The target was a DUF3024 domain-containing protein from Actinomycetota.

Target sequence: MAVPDPHLRQIVRWCEGRIPERALHQVRVECTVRASHVTIYEVRAPWADGPRRAIAQLRHDGSLWRLYGPDRNARWQPLPDVPPHSTPGPLLDVVGGEPGFW

Starting antibody Fv, with heavy and light chains each numbered sequentially: VH: QVQLVESGGGVVRPGRSLRLSCAASGFTFSDFDMNWVRQAPGKGLEWVAYIKEDGSKKYYRDSVKGRFTISRDDSKNTLYLQMNSLRTEDTAVYYCARDPFYKPYYDDSSDGKPVWGLGTTVTVSS VL: DIVMTQSPLSLSVTPGEPASISCRSSQSLSRIDNINLLDWYLQKPGHSPQLLIYLASDRASGVPDRFSGSGSGTEYTLKISRVEAEDVGVYYCMQIGKDSDTFGQGTKLEIK

A model of the two together, with the target as the first chain:
């Protein structure tokens, strides 16, 4: 278990809150955990078996979270103007593109 | 052969009640969220109410809250709209609408397409 | 409540020529990245509405590729690359919200 459990629950709840329940038949936001990386995906209907589109990745280094985005070649690159944070909230605000008061 | 057939419309005076029904066939009714949408004469579409497939969530446009109640009876494959305290501005054709379907595991059938009924006319006039 | 404003409210098009319909929302319909919760519907004369576009840009099953949608935030566009006689009707945009949906006023498309 490479990531703090309370932070993982925060990321999962954030993903679940992106799409209103009434629109879940069109699109969902999901996340997966692998080691110290949490990857956020979009899944669109009607492509039930279609590829998930990776949106962002949060990486934990043991102390801090850092936000990564995919480049043109689908490789993860750190976002240059986004500093690392001890909690995922400020990074999730960047992914959502919304004011930090949500 | 997916179908939605509305009934229960009519001409009533303000303050009275009507109950609309929507009979569903050709698909598994209990899998789908359902809506009522209305269209006043010469006007555009207006969403009225929504009910989740399991009945656990219901939402209404502000102008009908407290007056209209959406419900479903899955054993009868029927959606309902109970309309109380009707007003002249409730005059419209009322459509029953099945939401588009999202299933991670559904087959290639056309069951997932949105479906609308042909509508039933409600006229509220003095 | 979110207000949806369409323009134009009517348009008359020569067959084979393009058409464009705009929809503006009072609040952003974007959720994350390019997820835009906006649908386009066509109501042909004498028929129930049919879904054309969902998520702002995805064509519904069976919709010809001459229909395309685009936009993000508060501004969205439906384009028809070559209008055909069967495209006559009223076009609506619709937003899907947490506890309500809202249609635009509609745009009537006619053939010259």
């Amino acid at each position: 278990m490479a990531v703090p459990d309370p932070h993982l629950r925060q990321i999962v709840r954030w993903c679940e809150g992106r799409i209103p329940e009434r629109a879940l038949h069109q699109v969902r936001v999901e996340c997966t955990v692998r080691a110290s990386h949490v990857t956020i995906y979009e899944v669109r209907a009607p492509w039930a078996d279609g590829p998930r589109r990776a949106i962002a990745q949060l990486r934990h280094d043991g102390s801090l979270w850092r936000l990564y985005g995919p480049d043109r070649n689908a490789r993860w690159q750190p976002l240059p103007d986004v500093p690392p944070h001890s909690t995922p909230g400020p990074l999730l605000d960047v992914v959502g593109g919304e004011p930090g008061f949500w | 052969q997916v179908q939605l057939v509305e009934s229960g419309g009519g001409v009533v005076r303000p303050g009275r009640s009507l109950r609309l029904s929507c009979a569903a066939s050709g698909f598994t009714f209990s899998d789908f969220d359902m809506n009522w949408v209305r269209q006043a004469p010469g006007k555009g579409l207006e969403w009225v109410a929504y009910i989740k497939e399991d009945g656990s969530k219901k939402y209404y446009r502000d102008s009908v809250k407290g007056r209209f109640t959406i419900s479903r009876d899955d054993s009868k494959n029927t959606l309902y709209l109970q309309m109380n305290s009707l007003r002249t501005e409730d005059t419209a054709v009322y459509y029953c609408a099945r939401d588009p379907f999202y299933k991670p595991y559904y087959d290639d059938s056309s069951d997932g397409k949105p479906v609308w009924g042909l509508g039933t006319t409600v006229t509220v006039s003095s | 409540d979110i207000v949806m404003t369409q323009s134009p409210l009517s348009l008359s098009v020569t067959p084979g020529e393009p058409a464009s319909i705009s929809c503006r929302s009072s609040q952003s319909l974007s959720r994350i990245d390019n997820i835009n919760l906006l649908d386009w519907y066509l109501q042909k004369p004498g028929h129930s509405p049919q879904l054309l576009i969902y998520l702002a840009s995805d064509r519904a099953s069976g919709v010809p590729d001459r229909f395309s949608g685009s936009g993000s935030g508060t501004e969205y566009t439906l384009k028809i690359s070559r209008v055909e006689a069967e495209d006559v009707g009223v076009y609506y945009c619709m937003q899907i919200g947490k506890d309500s949906d809202t249609f635009g006023q509609g745009t009537k498309l006619e053939i010259k």

All structures and effects on binding described here came from computation, not from measurement.

The first step, light Tyr54→Asp, lowered predicted affinity sharply. This framework tyrosine had rested against target Gln26 and hydrogen-bonded to the backbone of Ala45. The variant could not be placed reliably on the target, but the short aspartate probably lacked both the packing surface and the reach of the ring.

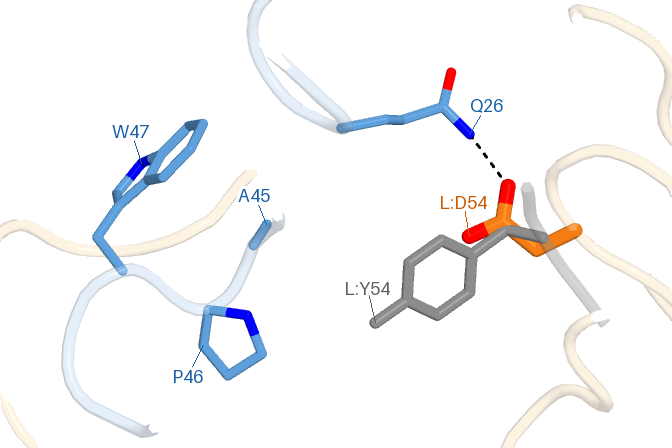
Light Tyr54→Asp beside target Gln26 and Ala45, with the old side chain in gray, the new one in orange and target residues in blue. Only one of the repeated predictions is pictured each time, with dashes for its possible hydrogen bonds; the discussion ignores those that don't recur across predictions.

Light Ile32→Leu, in CDR-L1, was predicted to be tolerated. Leucine kept the contacts with target Trp14 and Val95 and also reached Val29 and Ile55. This wider hydrophobic contact brought no clear benefit, so the starting design remained the parent, the best design so far and the basis of the next step.

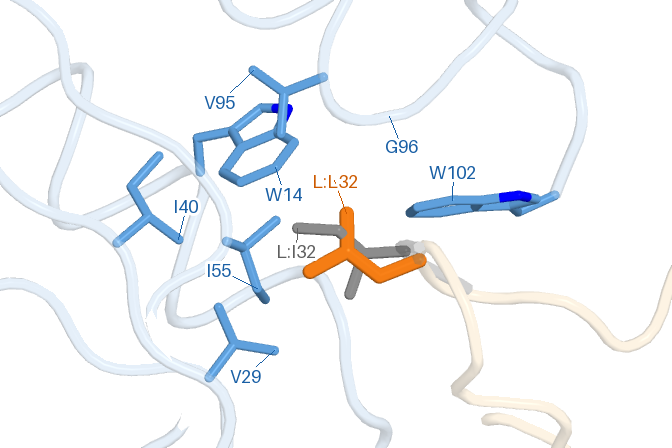
Light Ile32→Leu among target Trp14, Val29, Ile55 and Val95.

With light Ile35→Arg, in the same loop, predicted affinity fell. Isoleucine had packed against target Ile19, Val27 and Glu42. No dependable model of the new complex emerged; although arginine might have paired with the glutamate, a long, charged side chain presumably suited the nonpolar neighbours poorly.

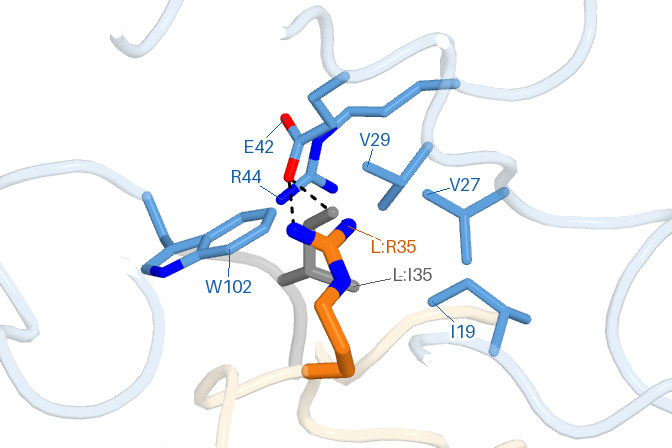
Light Ile35→Arg with target Ile19, Val27 and Glu42.

Light Asp33→Glu left predicted affinity about level and was not kept. The CDR-L1 aspartate had formed a salt bridge with target Arg53 while lying near the like charge of Glu42. Glutamate gave up both and only grazed target Val95, while light Arg31 gained contact with target Arg18 and light Lys98 a backbone hydrogen bond to target Arg22. Gains and losses may have cancelled.

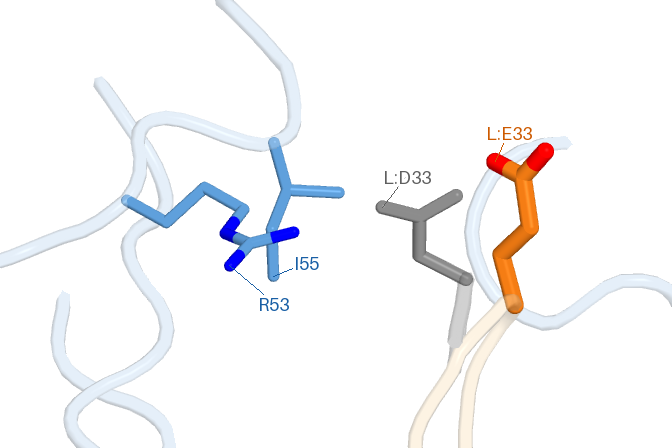
Light Asp33→Glu near target Arg53 and Ile55.

The replacement light Ile96→Val, in CDR-L3, was predicted to be damaging. Isoleucine had lain against Arg22 and Ala23 in a target helix. The variant's binding geometry was uncertain, but valine is only one carbon smaller, which suggested that the site needed to be closely filled.

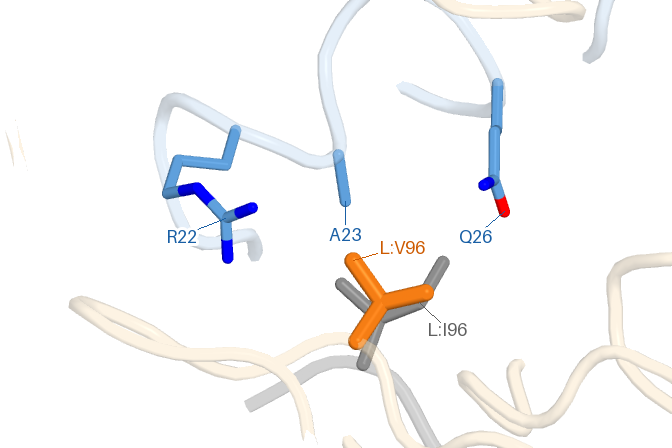
Light Ile96→Val with target Arg22, Ala23 and Gln26.

Heavy Tyr50→Val, in CDR-H2, raised predicted affinity and became part of the parent. Tyrosine had packed against target Arg22, which valine scarcely reached. Nearby, heavy Tyr59 gained a hydrogen bond to target Glu21, and heavy Lys52 lost its salt bridge to that residue. Removing the bulky ring may have let the helix settle more favorably against the antibody.

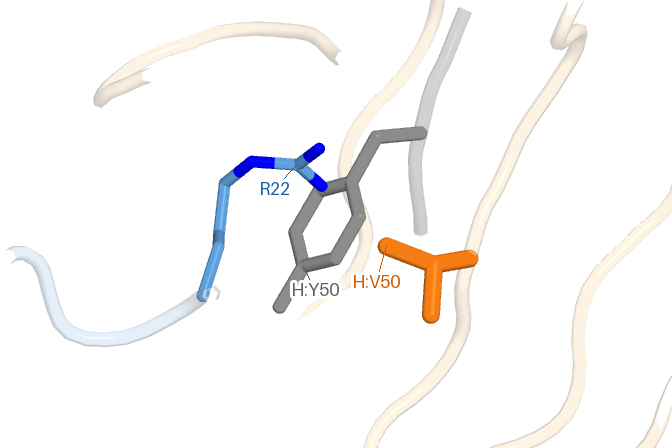
Heavy Tyr50→Val beside target Arg22.

The next step combined heavy Tyr102→Asp, heavy Asp107→Ala and light Ile35→Phe, and predicted affinity fell steeply. In the parent's CDR-H3, Tyr102 had contacted target Arg28 and Asp107 had brushed target Ala48, while light Ile35 still met target Ile19, Val27 and Glu42. No reliable structure was obtained. Losing one aromatic ring or crowding in another could have been responsible, but the effects could not be separated.

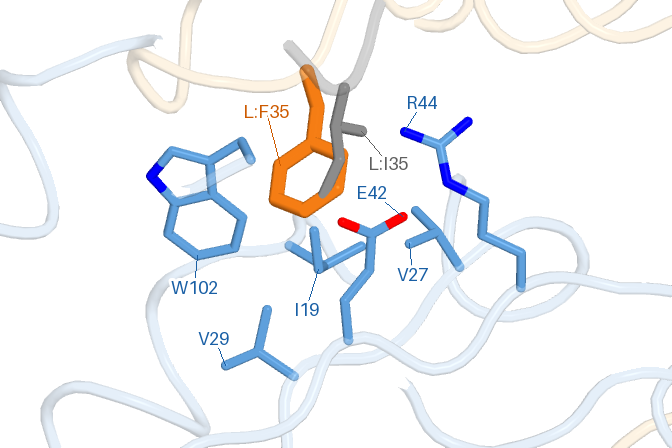
Light Ile35→Phe among target Ile19, Val27, Val29 and Glu42.

Light Gly97→Asp, in CDR-L3, reduced predicted affinity. Glycine's backbone hydrogen bond to target Arg22 disappeared, and aspartate made only marginal contact with Pro20. Light Lys98 took up a backbone bond to target Arg22, and the contacts of CDR-L1 shifted. The larger, charged side chain may have disturbed the seating of both loops.

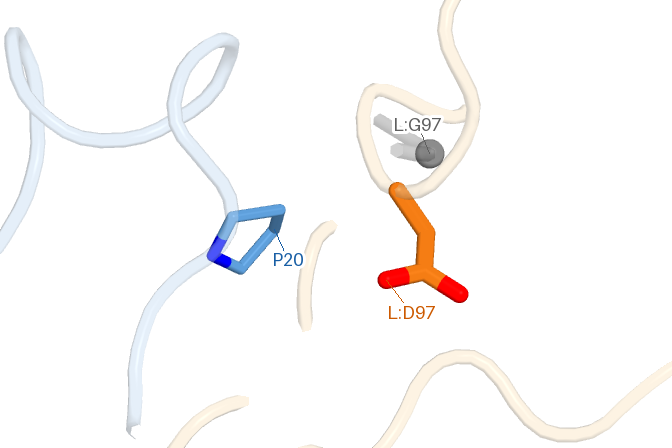
Light Gly97→Asp next to target Pro20.

Light Ile32→Ser was predicted to be severely damaging. In this parent, the isoleucine packed against target Arg18, Val29 and Gly96. The variant had no convincing placement, and a small polar serine probably could not replace the nonpolar surface that isoleucine, or earlier leucine, had offered.

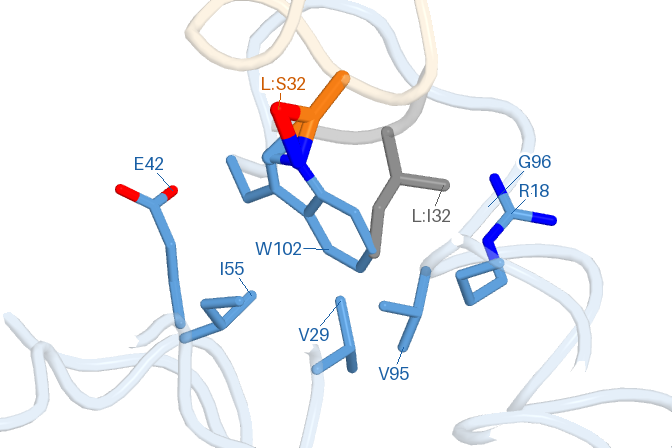
Light Ile32→Ser with target Arg18, Val29 and Gly96.

When heavy Tyr105→Asp, light Gly97→Pro and light Ser100→Gly were made together, predicted affinity dropped far below the parent's. The CDR-H3 tyrosine had no consistent target contact, whereas light Gly97 bonded to target Arg22 through its backbone and light Ser100 lightly touched the same arginine. Proline restricts a backbone and glycine loosens it, so CDR-L3 may have changed shape, although the complex was too uncertain to show this and no single replacement could be blamed.

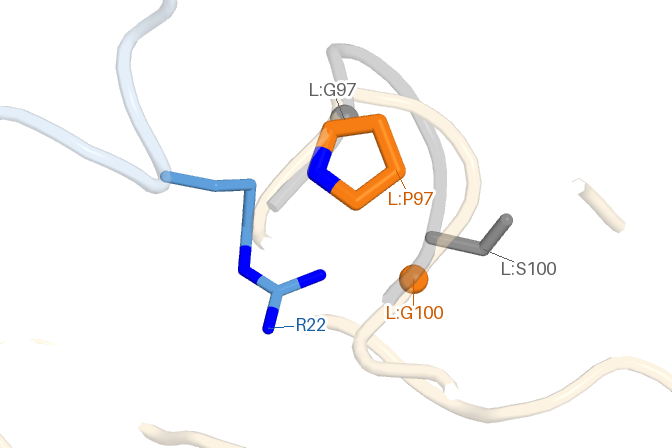
Light Gly97→Pro and Ser100→Gly near target Arg22.

Heavy Lys57→Ser, heavy Tyr102→Ser and light Ile35→Asp together caused a large fall in predicted affinity. They removed the CDR-H2 lysine that formed a salt bridge with target Glu21, the ring that met Arg28, and the isoleucine beside Ile19, Val27 and Glu42. The new aspartate might also have repelled target Glu42. With no trustworthy model, any of these explanations remained possible.

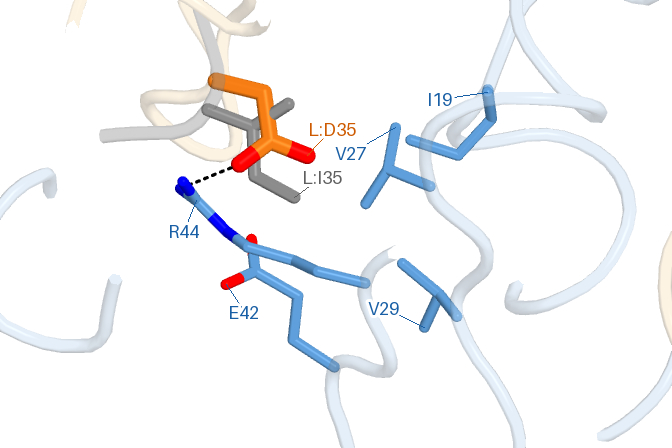
Light Ile35→Asp with target Ile19, Val27 and Glu42.

Light Ile96→Trp was predicted to be highly damaging. The isoleucine had fitted against target Arg22 and Ala23, and no well-defined complex was found with tryptophan. Taken with the valine result, this pointed to a space with little tolerance for either smaller or much larger side chains.

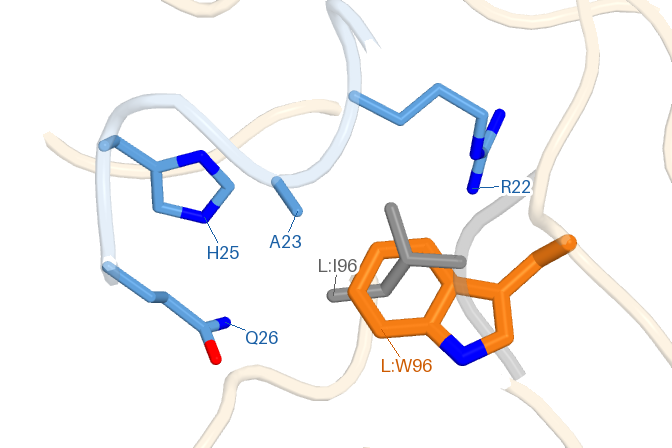
Light Ile96→Trp among target Arg22, Ala23, His25 and Gln26.

After light Ile35→Tyr, predicted affinity fell sharply. How the variant would sit was unresolved, but the rigid phenol was probably too bulky for isoleucine's place against target Ile19, Val27 and Glu42. Every variant with an aromatic or charged residue here had fared worse, although only arginine and tyrosine were tested alone.

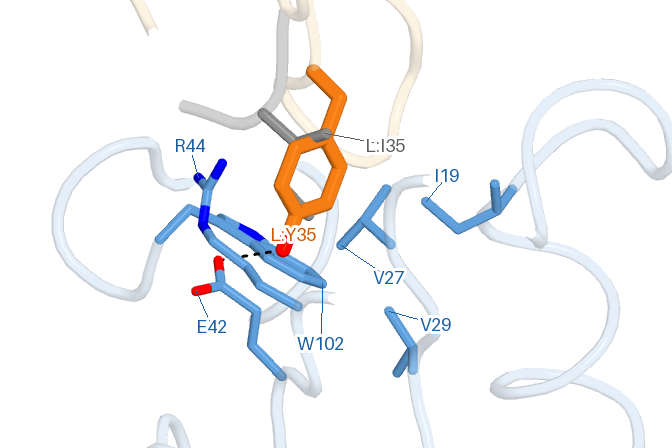
Light Ile35→Tyr beside target Ile19, Val27, Glu42 and Trp102.

The combination of heavy Phe101→Pro, light Arg31→Leu and light Ile32→Ser was predicted to be advantageous and became the parent. In CDR-H3, phenylalanine had made no steady contact, whereas proline formed a backbone hydrogen bond to target Trp47. Heavy Pro104 also packed against that tryptophan, heavy Asp99 met target His25, and heavy Tyr102 gained a backbone bond to target Arg28, suggesting a better-seated loop.

In CDR-L1, Leu31 kept arginine's contact with target Ile19 and added Pro20. Light Ser32 left the isoleucine's former partners to lie against target Trp102 and hydrogen-bond to its backbone, while light Asp33 lost both its salt bridge to target Arg53 and its closeness to Glu42. Because the serine alone had been severely damaging in the same parent, one or both accompanying replacements apparently accommodated it or outweighed its cost.

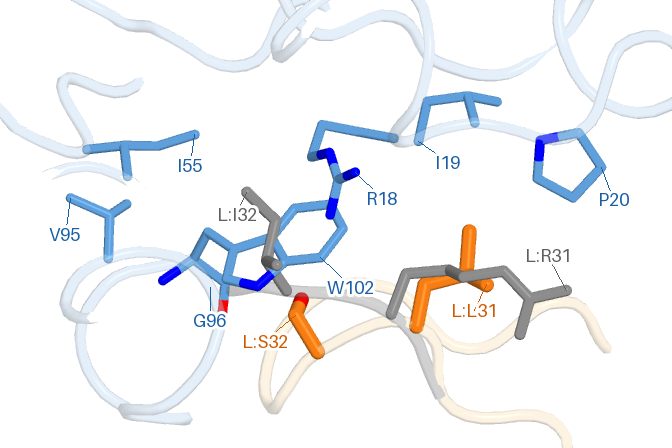
Light Ile32→Ser and Arg31→Leu with target Ile19, Pro20 and Trp102.

Light Tyr54→Asn brought a steep fall in predicted affinity. Tyrosine had packed against target Gln26 and Ala45 and bonded to the latter's backbone; asparagine retained only a glancing contact with Gln26. As with aspartate, a short polar side chain seemed unable to span the distance.

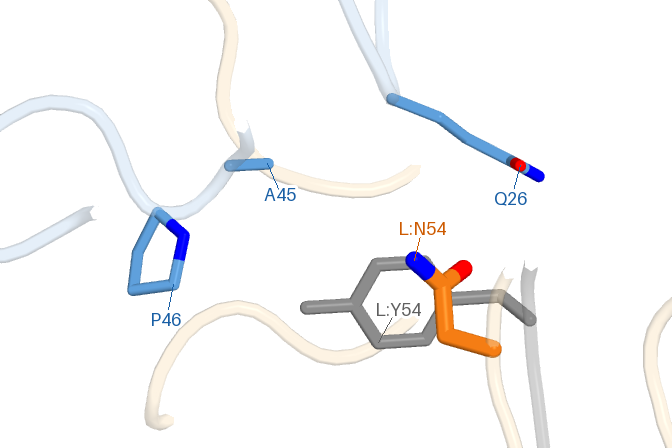
Light Tyr54→Asn near target Gln26, Ala45 and Pro46.

Light Asp101→Glu, in CDR-L3, was predicted to be tolerated but was not carried forward. Either acid formed a salt bridge with target Arg22, so charge appeared to matter more than length. The arginine also gained a salt bridge with heavy Asp33 and a hydrogen bond with heavy Asn35, without evident benefit.

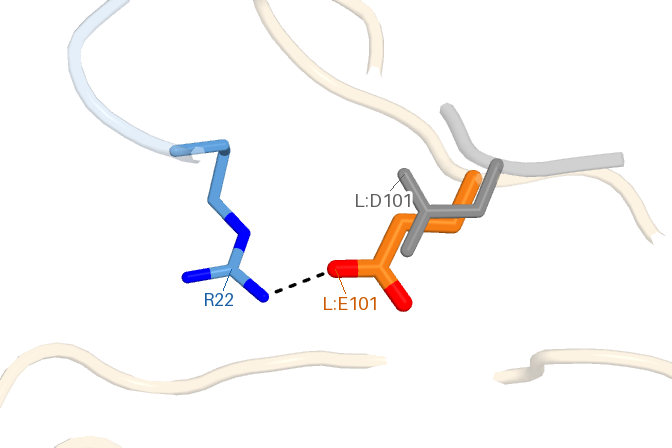
Light Asp101→Glu beside target Arg22.

With heavy Asp99→Glu, in CDR-H3, predicted affinity was essentially unchanged, and the parent was retained. Aspartate had packed against target His25, whereas the longer glutamate hydrogen-bonded to it, apparently an even exchange.

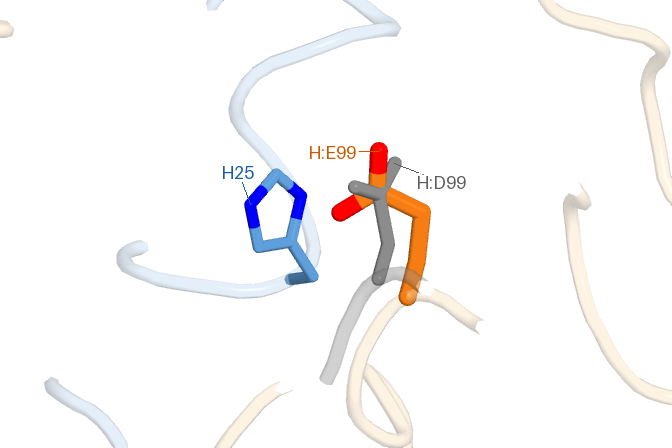
Heavy Asp99→Glu next to target His25.

Light Gly97→Ala raised predicted affinity and was kept. In this parent glycine only skimmed target Arg22, and alanine was similarly peripheral to Pro20, so the local contacts did not explain the gain. Elsewhere, heavy Asn35 gained a hydrogen bond to target Arg22, heavy Tyr59 lost contact with that arginine, and heavy Pro104 reached target Ala48. A methyl group may have steadied CDR-L3 without the charge of aspartate or the constraint of proline.

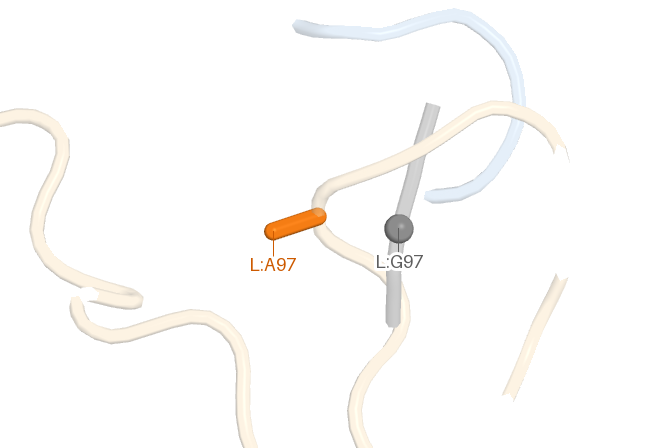
Light Gly97→Ala, with no target residue close enough to be drawn.

This variant was the best overall, carrying heavy Tyr50→Val and Phe101→Pro with light Arg31→Leu, Ile32→Ser and Gly97→Ala. Its predicted affinity was far above that of the starting design, and its interface was modelled with moderate confidence.

Final sequence: VH: QVQLVESGGGVVRPGRSLRLSCAASGFTFSDFDMNWVRQAPGKGLEWVAVIKEDGSKKYYRDSVKGRFTISRDDSKNTLYLQMNSLRTEDTAVYYCARDPPYKPYYDDSSDGKPVWGLGTTVTVSS VL: DIVMTQSPLSLSVTPGEPASISCRSSQSLSLSDNINLLDWYLQKPGHSPQLLIYLASDRASGVPDRFSGSGSGTEYTLKISRVEAEDVGVYYCMQIAKDSDTFGQGTKLEIK

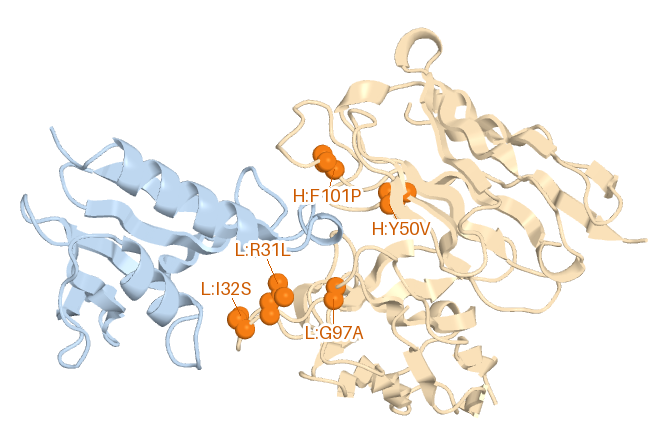
The whole final complex, with the target in pale blue, the binder in pale orange and side chains that differ from the start as orange spheres.

Overall, the predictions favored closely fitted light-chain side chains: isoleucine at 35 against target Val27 and Glu42, isoleucine at 96 against target Ala23, and tyrosine at 54 reaching target Gln26 and the Ala45 backbone. Target Arg22 was met by acids at light 101 and heavy 99, where aspartate and glutamate served about equally, and target Glu21 by heavy Lys57 and Tyr59. Valine was preferred to tyrosine at heavy 50, and alanine to glycine at light 97. Heavy Pro101 with light Leu31 and Ser32 was favored as a set, engaging target Trp47, Ile19, Pro20 and Trp102. The predictions argued against charged or aromatic residues at light 35, a smaller or much larger residue at light 96, short polar residues at light 54, aspartate at light 97, and serine at light 32 without its accompanying replacements.